The surface that the binder covers lies on a cupin from an unclassified member of the Betaproteobacteria, and the sequence shown may be one domain of the protein. This surface joins exposed strands to proline-containing loops, with acidic and basic side chains close together. The binder is a nanobody, a single antibody domain that mainly uses three variable loops (CDR1, CDR2 and CDR3). Every structure and every outcome described here was computed by a model; none was measured in an experiment.

Target sequence: MPNHFSFDEPAPLPEIDFPRPDRLISGNPQRTTWNRYEREGVFAGEWACEVGAWRIEFGPHMHEYFQVISGRCRVTDDNGVTKEYGPGDSFVGGPGLAGTFEVIEPILKRYMIVDRPV

Starting binder sequence: QVQLQESGGGLVQAGGSLRLSCTASGRTLRNYAIGWFRQAPGKDREFVAAIRWFSGSTDNAGSVKGRFTISRDNAKNTVYLQMNSLKPEDTAVYYCAAGRSYSSPFDGRNPYWGQGTQVTVSS

Predicted structure:
């Protein structure tokens, strides 16, 4: 894997999945992932999702940054704090985040996820 | 390519304990989650527990929280499922699985599967 690259390079083959049934709240949204970087607990790529909602729970070492390219999502934590993200908006979530991820409009986002003990 | 080999299944009385092992071979598991699914007769395969290899973080299904503990031994490339306070409804074929992981173990990923090991809990 090269030490740097552009997301303008040809995308990898997509991986298609759906929320785990025990976490699903609404819809049955297809999720599409183009994971462009994967090293030592660090992941980066692009992700698309249909309208729907499911429960999320970040582990004790997990961090995610994403920027919305198109569409709209809403994150509500278990304390009731709700924030929406549309095109150009950025999100940071850290360890222990628990709540709901809702796709309001079909979304495309660019992400970096770090899941490392230190 | 990941190959998985389960062991430790068997017959146990209700209230008893059993430890399942899953040894992975082939390649380094740094970006994988390894864990367990189970399938009882006439039911769908369901998630039981998983551990992210690199971070050590875990996830357990609600039905087994407090009774089952997942752990790993990096030196042996082995994941353990310690099953305590076993109930007849825990009777199933238990499958080891390995899949890529970032947000939640096996949340929508297609895992590599082991062959399965039978666990039978008698009354």
């Amino acid at each position: 894997m090269p030490n740097h690259f552009s997301f303008d390079e040809p995308a990898p083959l997509p991986e298609i999945d759906f929320p785990r049934p025990d976490r699903l709240i609404s819809g049955n949204p297809q999720r599409t992932t183009w994971n462009r970087y994967e090293r030592e607990g660090v992941f980066a790529g692009e992700w698309a999702c249909e309208v729907g909602a499911w429960r999320i729970e970040f582990g004790p070492h997990m961090h995610e940054y994403f920027q919305v390219i198109s569409g709209r999502c809403r994150v509500t934590d278990d304390n009731g704090v709700t924030k929406e993200y549309g095109p150009g908006d950025s999100f940071v979530g850290g360890p222990g985040l628990a709540g709901t991820f809702e796709v309001i409009e079909p979304i495309l986002k660019r992400y970096m996820i770090v899941d490392r003990p230190v | 390519q990941v190959q998985l080999q389960e062991s430790g299944g068997g017959l146990v009385q209700a209230g008893g304990s059993l430890r399942l092992s899953c040894t992975a071979s082939g390649r380094t598991l740094r970006n994988y989650a390894i864990g367990w699914f189970r399938q009882a007769p006439g039911k769908d395969r369901e998630f039981v527990a998983a551990i992210r290899w690199f971070s050590g973080s875990t996830d357990n299904a609600g039905s087994v929280k407090g009774r089952f503990t997942i752990s790993r031994d990096n030196a042996k490339n082995t994941v353990y499922l310690q099953m305590n306070s076993l109930k007849p409804e825990d009777t199933a074929v238990y499958y080891c699985a390995a899949g890529r992981s970032y947000s939640s173990p096996f949340d929508g990923r297609n895992p590599y599967w082991g062959q399965g090991t039978q666990v039978t809990v008698s009354s």

Residues are numbered sequentially along each chain, not by an antibody scheme. On the target, the site includes the strand residues Glu15 to Asp17, the loop Phe18 to Arg20 and the short helical stretch Pro21 to Arg23. Beside them lie Arg31, Thr33, Asn35, Glu38 and Phe43, with Asp115 to Pro117 near the end of the chain. The starting binder had no placement on the target that the model could trust, so its contacts could not be described.

Round 1 put tyrosine in place of Ser55 in CDR2 and phenylalanine in place of Tyr102 in CDR3. The design ranked worse than the parent, which was kept. Neither version had a trustworthy placement, so contacts could not explain the result.

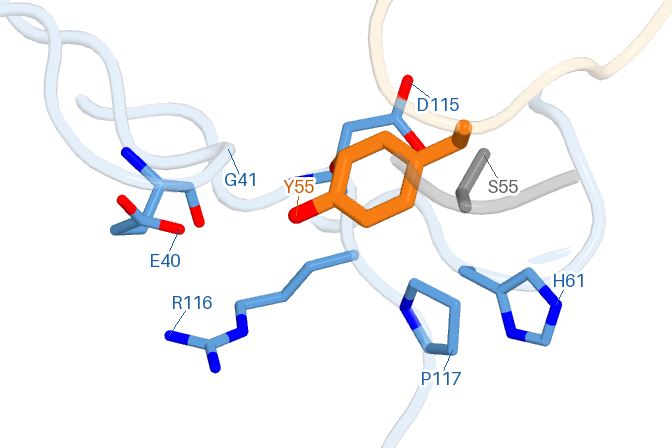
Tyrosine in place of Ser55, with the old side chain gray, the new one orange and the target's Glu40, Gly41, His61, Asp115, Arg116 and Pro117 blue. Throughout, dashed lines are the polar contacts of just the one model drawn; the discussion ignores those that don't recur across predictions.

Round 2 combined lysine in place of Ser55 with methionine in place of Ser103, a CDR3 position. The predicted effect was negative, and the parent stayed. Again there was no dependable interface from which to judge either side chain.

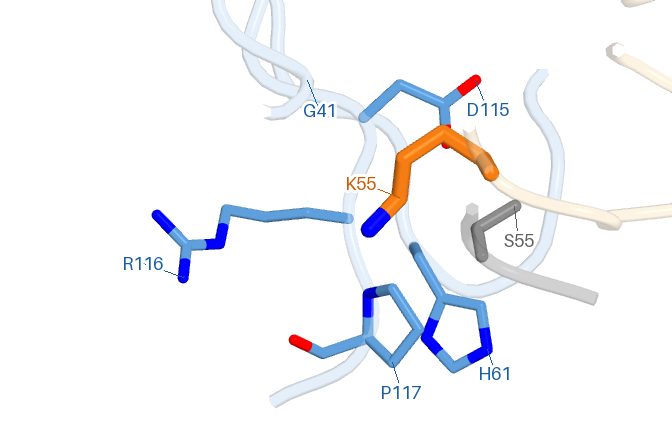
Lysine in place of Ser55, near the target's Gly41, His61, Asp115, Arg116 and Pro117.

In round 3, glutamate in place of Pro105 in CDR3 ranked better and became the new parent. The model now gave a usable placement. Glu105 formed a salt bridge with the target's Arg31, packed against its Pro19 and Arg23, and used its side chain to hydrogen-bond to the backbone of Arg20. An acidic group probably suited this basic patch, where proline had offered no charge.

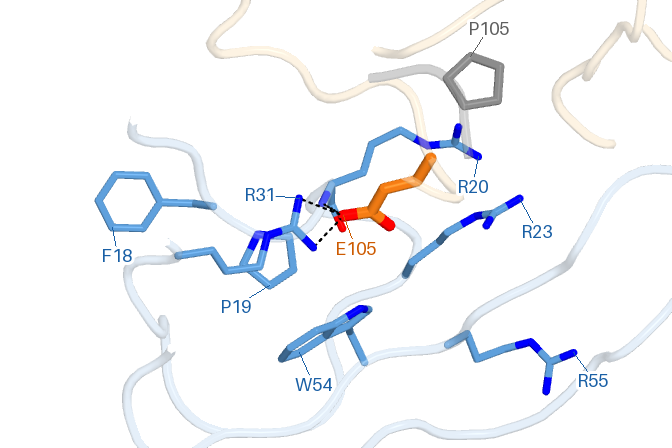
Glutamate in place of Pro105, with the old binder laid onto the new pose and the target's Phe18, Pro19, Arg20, Arg23, Arg31, Trp54 and Arg55 drawn.

Round 4 tested threonine in place of Asp59 in CDR2, and it ranked worse than the parent. In the parent, Asp59 had paired with the target's Arg20 and Arg23, although it also sat near the like-charged Glu57. With Thr59 the confident placement was gone. Threonine carries no charge, so the loss of both salt bridges likely mattered more than relief from Glu57.

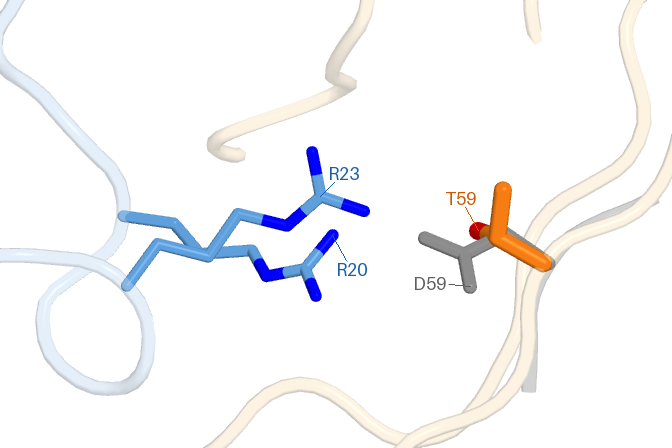
Threonine in place of Asp59, near the target's Arg20 and Arg23.

Round 5 brought two CDR3 mutations, tryptophan in place of Tyr102 and serine in place of Glu105. The result was roughly level with the parent, which was retained. Tyr102 had hydrogen-bonded to the target's Glu15 and packed on Thr33, Asn35 and Phe43; Trp102 kept only the packing on Thr33 and Phe43. Ser105 lost the salt bridge to Arg31 but packed on Asp17 and Pro19, and its side chain hydrogen-bonded to the backbone of Phe18. Nearby, the binder's Asp107 lost both its salt bridge to Arg31 and its unfavorable closeness to Asp17. These contacts do not clearly explain the tie, and the two mutations cannot be separated.

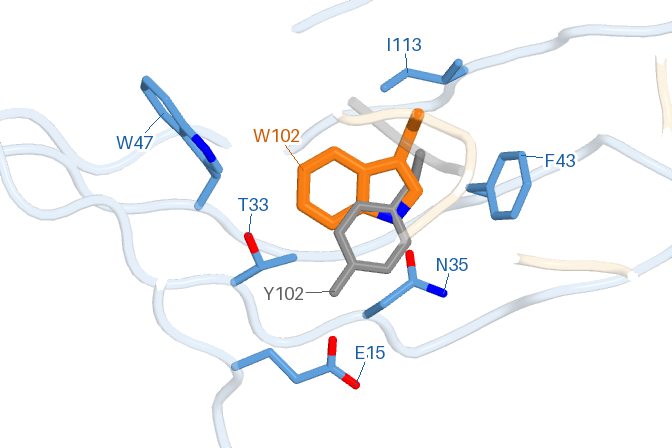
Tryptophan in place of Tyr102, with the target's Glu15, Thr33, Asn35, Phe43, Trp47 and Ile113.

Round 6 placed phenylalanine where the parent had Ser104, also in CDR3, with almost no predicted change; the parent was kept. Ser104 had packed on the target's Phe58, whereas Phe104 made no lasting contact. The salt bridge from the binder's Asp107 to Arg31 also disappeared. The contacts alone would have suggested a loss, so the near tie remains unexplained.

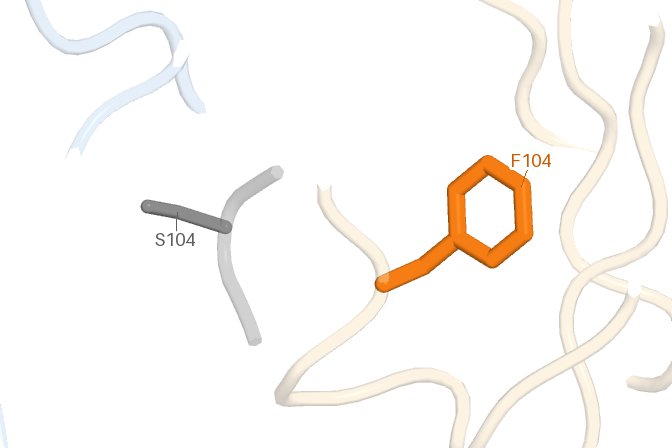
Phenylalanine in place of Ser104, with the old binder laid onto the new pose and no target residue close enough to be drawn.

Round 7 made three mutations in CDR3: asparagine in place of Asp107, aspartate in place of Arg109 and leucine in place of Pro111. Together they ranked far better, and the triple mutant became the parent. Asp107 had bridged to the target's Arg31 but sat close to the like-charged Asp17. Asn107 instead paired backbone to backbone with Phe18, packed on it, and hydrogen-bonded through its side chain to the backbone of Pro19. Arg109 had only packed on Phe18; Asp109 packed on Ile16 and bonded to its backbone through both its own backbone and its side chain. Position 111 touched nothing before or after. Removing a negative charge beside Asp17 may have helped, but the gain belongs to the set.

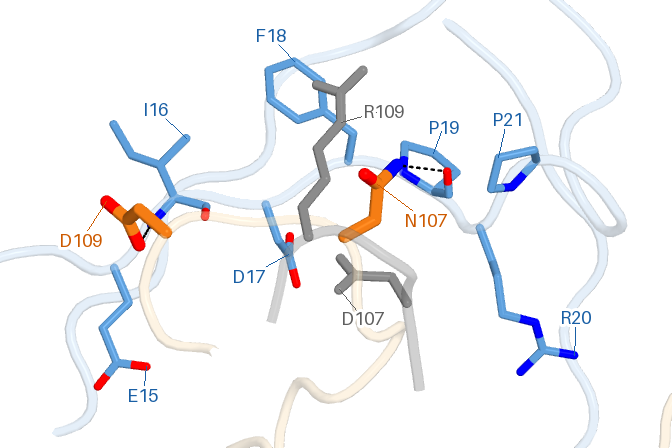
Asparagine in place of Asp107 and aspartate in place of Arg109, with the target's Glu15, Ile16, Asp17, Phe18, Pro19, Arg20 and Pro21.

Round 8 joined lysine in place of Arg52 and threonine in place of Ser55, both in CDR2, to tyrosine in place of Asn107. The predicted effect was strongly negative, and the parent stood. Lys52 kept the salt bridge to the target's Asp115. Thr55 lost the hydrogen bond to Asp115 but packed on His61, Asp115 and Arg116. Tyr107 spread over Phe18, Pro19, Arg20 and Pro21, yet gave up the hydrogen bonds made by Asn107, and Asp109 lost its side-chain bond to the backbone of Ile16. The extra aromatic surface apparently did not make up for the lost polar contacts, though no single mutation can be blamed.

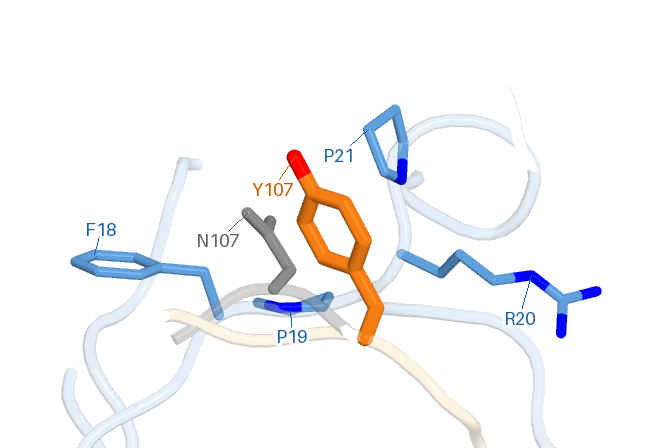
Tyrosine in place of Asn107, with the target's Phe18, Pro19, Arg20 and Pro21.

Round 9 again tried phenylalanine in place of Ser104, now in the newer parent, and it ranked worse. Neither residue had a lasting contact with the target. Elsewhere, the binder's Asn31, in CDR1, lost a hydrogen bond to Glu38. How the larger side chain led to that loss is not clear from the contacts.

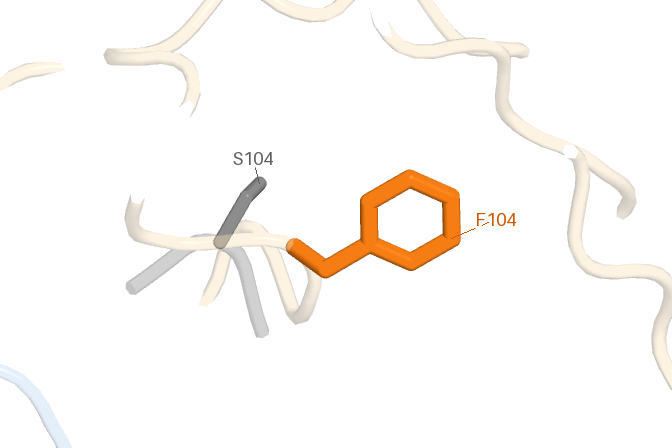
Phenylalanine in place of Ser104 in the round 9 parent, with no target residue close enough to be drawn.

Leucine in place of Ile34, in CDR1, was the mutation of round 10. It ranked about even with the parent, which was not replaced. Both side chains are greasy and similar in size, and neither met the target, which fits the neutral result.

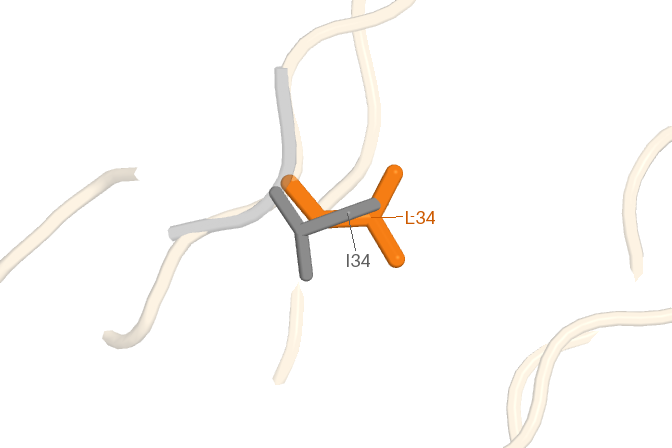
Leucine in place of Ile34, with no target residue close enough to be drawn.

In round 11, tyrosine in place of Ser101 was paired with phenylalanine in place of Asn107. The design ranked far worse than the parent, and the binder shifted on the target. The slight contact at position 101 moved from Phe43 to Asp115. Phe107 had no lasting contact, so the hydrogen bonds of Asn107 to the Phe18 and Pro19 backbone were lost, as was Tyr102's packing on Asn35 and Phe43. Phenylalanine's side chain cannot hydrogen-bond as asparagine's does, a likely part of the loss, but the effects of the two mutations remain entangled.

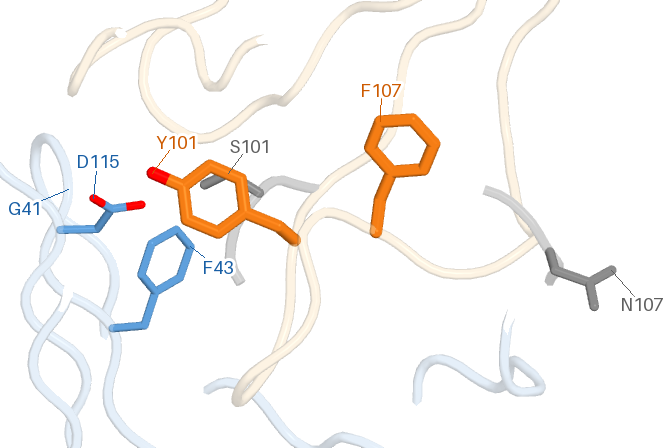
Tyrosine in place of Ser101 and phenylalanine in place of Asn107, with the old binder laid onto the new pose and the target's Gly41, Phe43 and Asp115 drawn.

Round 12 set serine in place of Arg30 in CDR1 and isoleucine in place of Ser103. The pair ranked better and became the parent. Position 30 made no lasting contact in either version. Ser103 had only grazed the target's Glu15 and Asp17, while Ile103 packed on Glu15 and Thr33. The larger greasy side chain probably filled more of this area, but the two mutations were not tested apart.

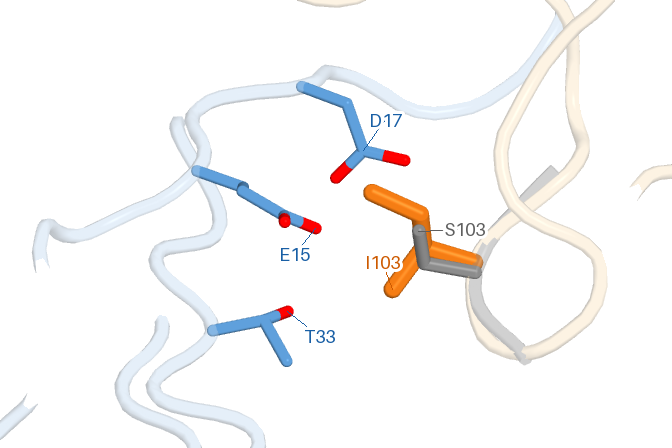
Isoleucine in place of Ser103, with the target's Glu15, Asp17 and Thr33.

Round 13 returned to phenylalanine in place of Ser104, this time alongside Ile103, and the predicted effect was negative. Ser104 had no lasting contact, and Phe104 gained only a glancing one with the target's Met62. The added bulk evidently found little to pack against.

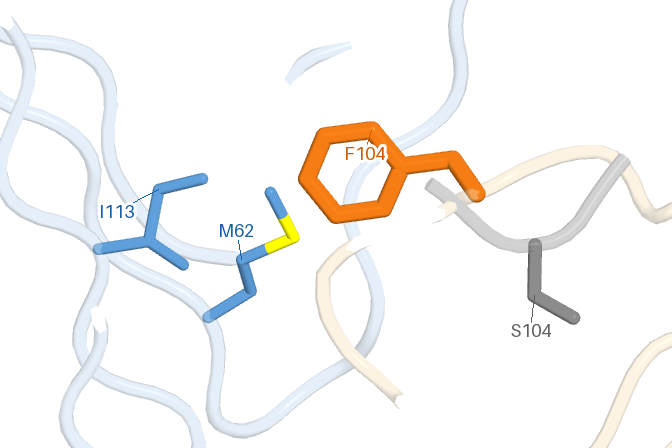
Phenylalanine in place of Ser104 in the round 13 parent, with the target's Met62 and Ile113.

Round 14 replaced Gly99, at the start of CDR3, with glutamine, and the design fell far below the parent. Position 99 did not touch the target in either version. Farther along the loop, however, Asn107 and Asp109 lost their backbone-to-backbone hydrogen bonds with Phe18 and Ile16. New side-chain bonds from Asn107 and Asn110 to those same backbones did not offset this. A larger residue at 99 may have disturbed the loop.

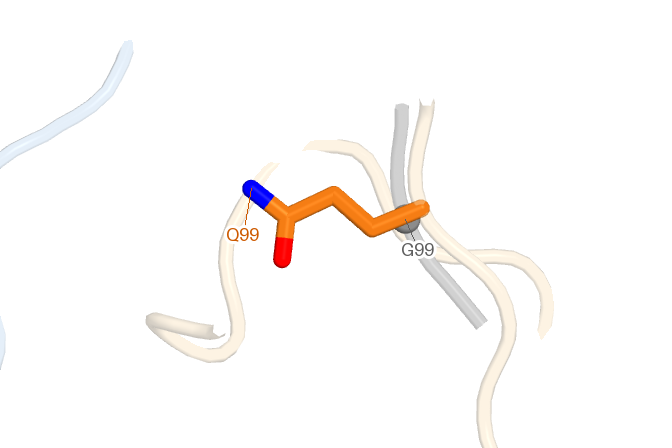
Glutamine in place of Gly99, with no target residue close enough to be drawn.

Round 15 tried glutamate in place of Arg100, and the predicted effect was strongly negative. Arg100 had formed salt bridges with the target's Glu15 and Glu38. Glu100 reversed the charge, and the confident placement was lost, as expected if like charges repelled.

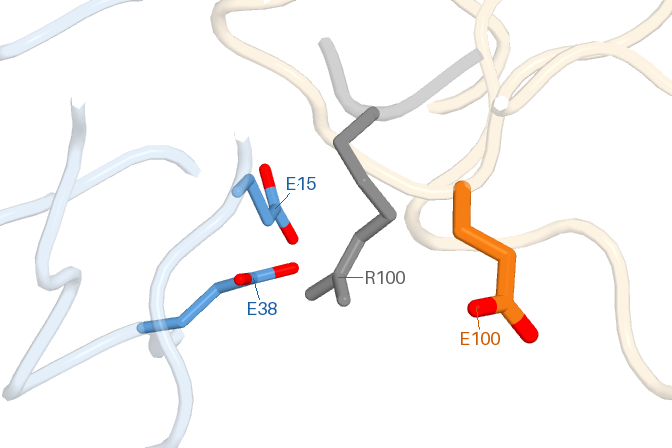
Glutamate in place of Arg100, with the target's Glu15 and Glu38.

Round 16 introduced glutamate in place of Gly108, and it ranked far worse than the parent. Gly108 had lightly touched the target's Ile16 and Asp17; Glu108 made no lasting contact. Asn107 lost its backbone pairing with Phe18, and Glu105 lost its salt bridge to Arg23. Adding bulk and negative charge near Asp17 probably worked against the loop's position.

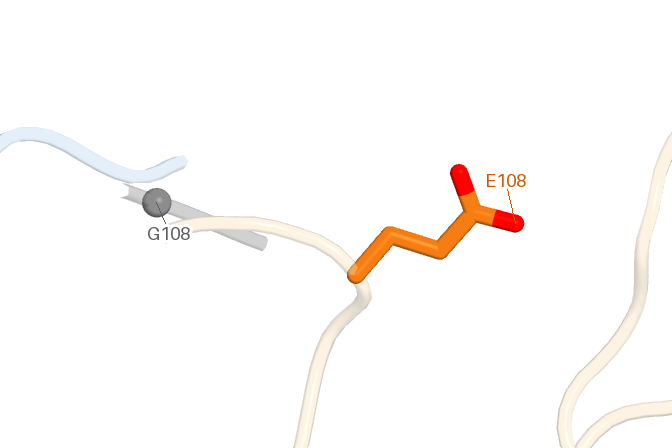
Glutamate in place of Gly108, with the old binder laid onto the new pose and no target residue close enough to be drawn.

Round 17 combined serine in place of Phe54 in CDR2 with alanine in place of Tyr102. The design ranked far worse, and the parent was kept. Phe54 had packed on the target's Glu40, Gly41, Arg116 and Pro117; Ser54 had only a side-chain hydrogen bond to the backbone of Asp115. Ala102 kept the packing on Phe43 but lost the hydrogen bond to Glu15 and the packing on Glu15, Thr33 and Asn35. Losing two aromatic side chains likely cost much of the contact surface, though their shares are unknown.

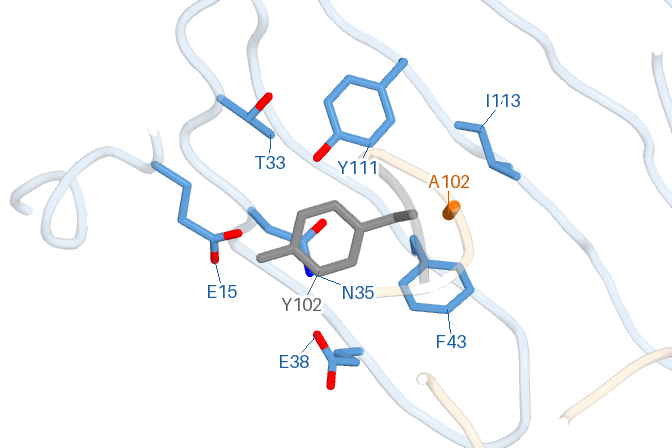
Alanine in place of Tyr102, with the target's Glu15, Thr33, Asn35, Glu38, Phe43, Tyr111 and Ile113.

The best design overall was the one adopted in round 12. It ranked far better than the starting binder, with moderate confidence in its predicted interface.

Final binder sequence: QVQLQESGGGLVQAGGSLRLSCTASGRTLSNYAIGWFRQAPGKDREFVAAIRWFSGSTDNAGSVKGRFTISRDNAKNTVYLQMNSLKPEDTAVYYCAAGRSYISEFNGDNLYWGQGTQVTVSS

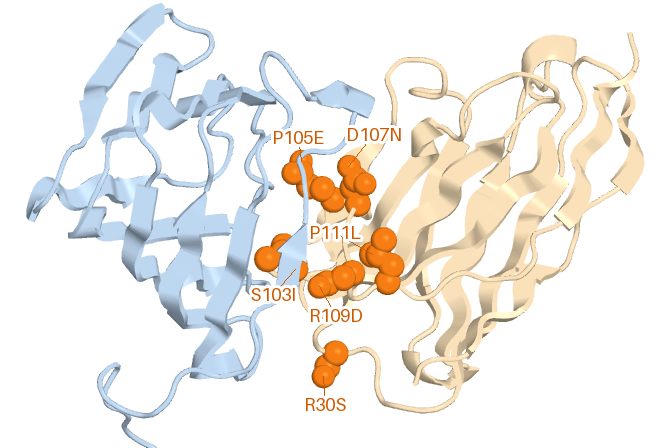
The whole final complex, with the target pale blue, the binder pale orange and the side chains that differ from the start shown as orange spheres.

For this target, the predictions favor matching charge to each patch. Arg100 faces Glu15 and Glu38, and Arg52 faces Asp115, where lysine kept the same salt bridge. Asp59 and Glu105 face the target's arginines. The single mutations at 59 and 100 support keeping those charges; at 105, glutamate helped, but serine came out level when paired with Trp102.

Along Ile16 to Pro19, the predictions favor a CDR3 that can hydrogen-bond to the target's backbone, as Asn107 and Asp109 do. Aromatic residues at 107 did badly both times, though always with other mutations. Gly99 and Gly108 are best left small, since each larger replacement alone ranked far worse.

Tyr102 and Phe54 appear to supply useful aromatic surface, and Ile103 a greasy contact, but none of the three was isolated. Phenylalanine at 104 is best avoided: it was neutral once and worse twice. Bulk alone is a poor guide here; the predictions favor side chains that find a partner without disturbing the loop.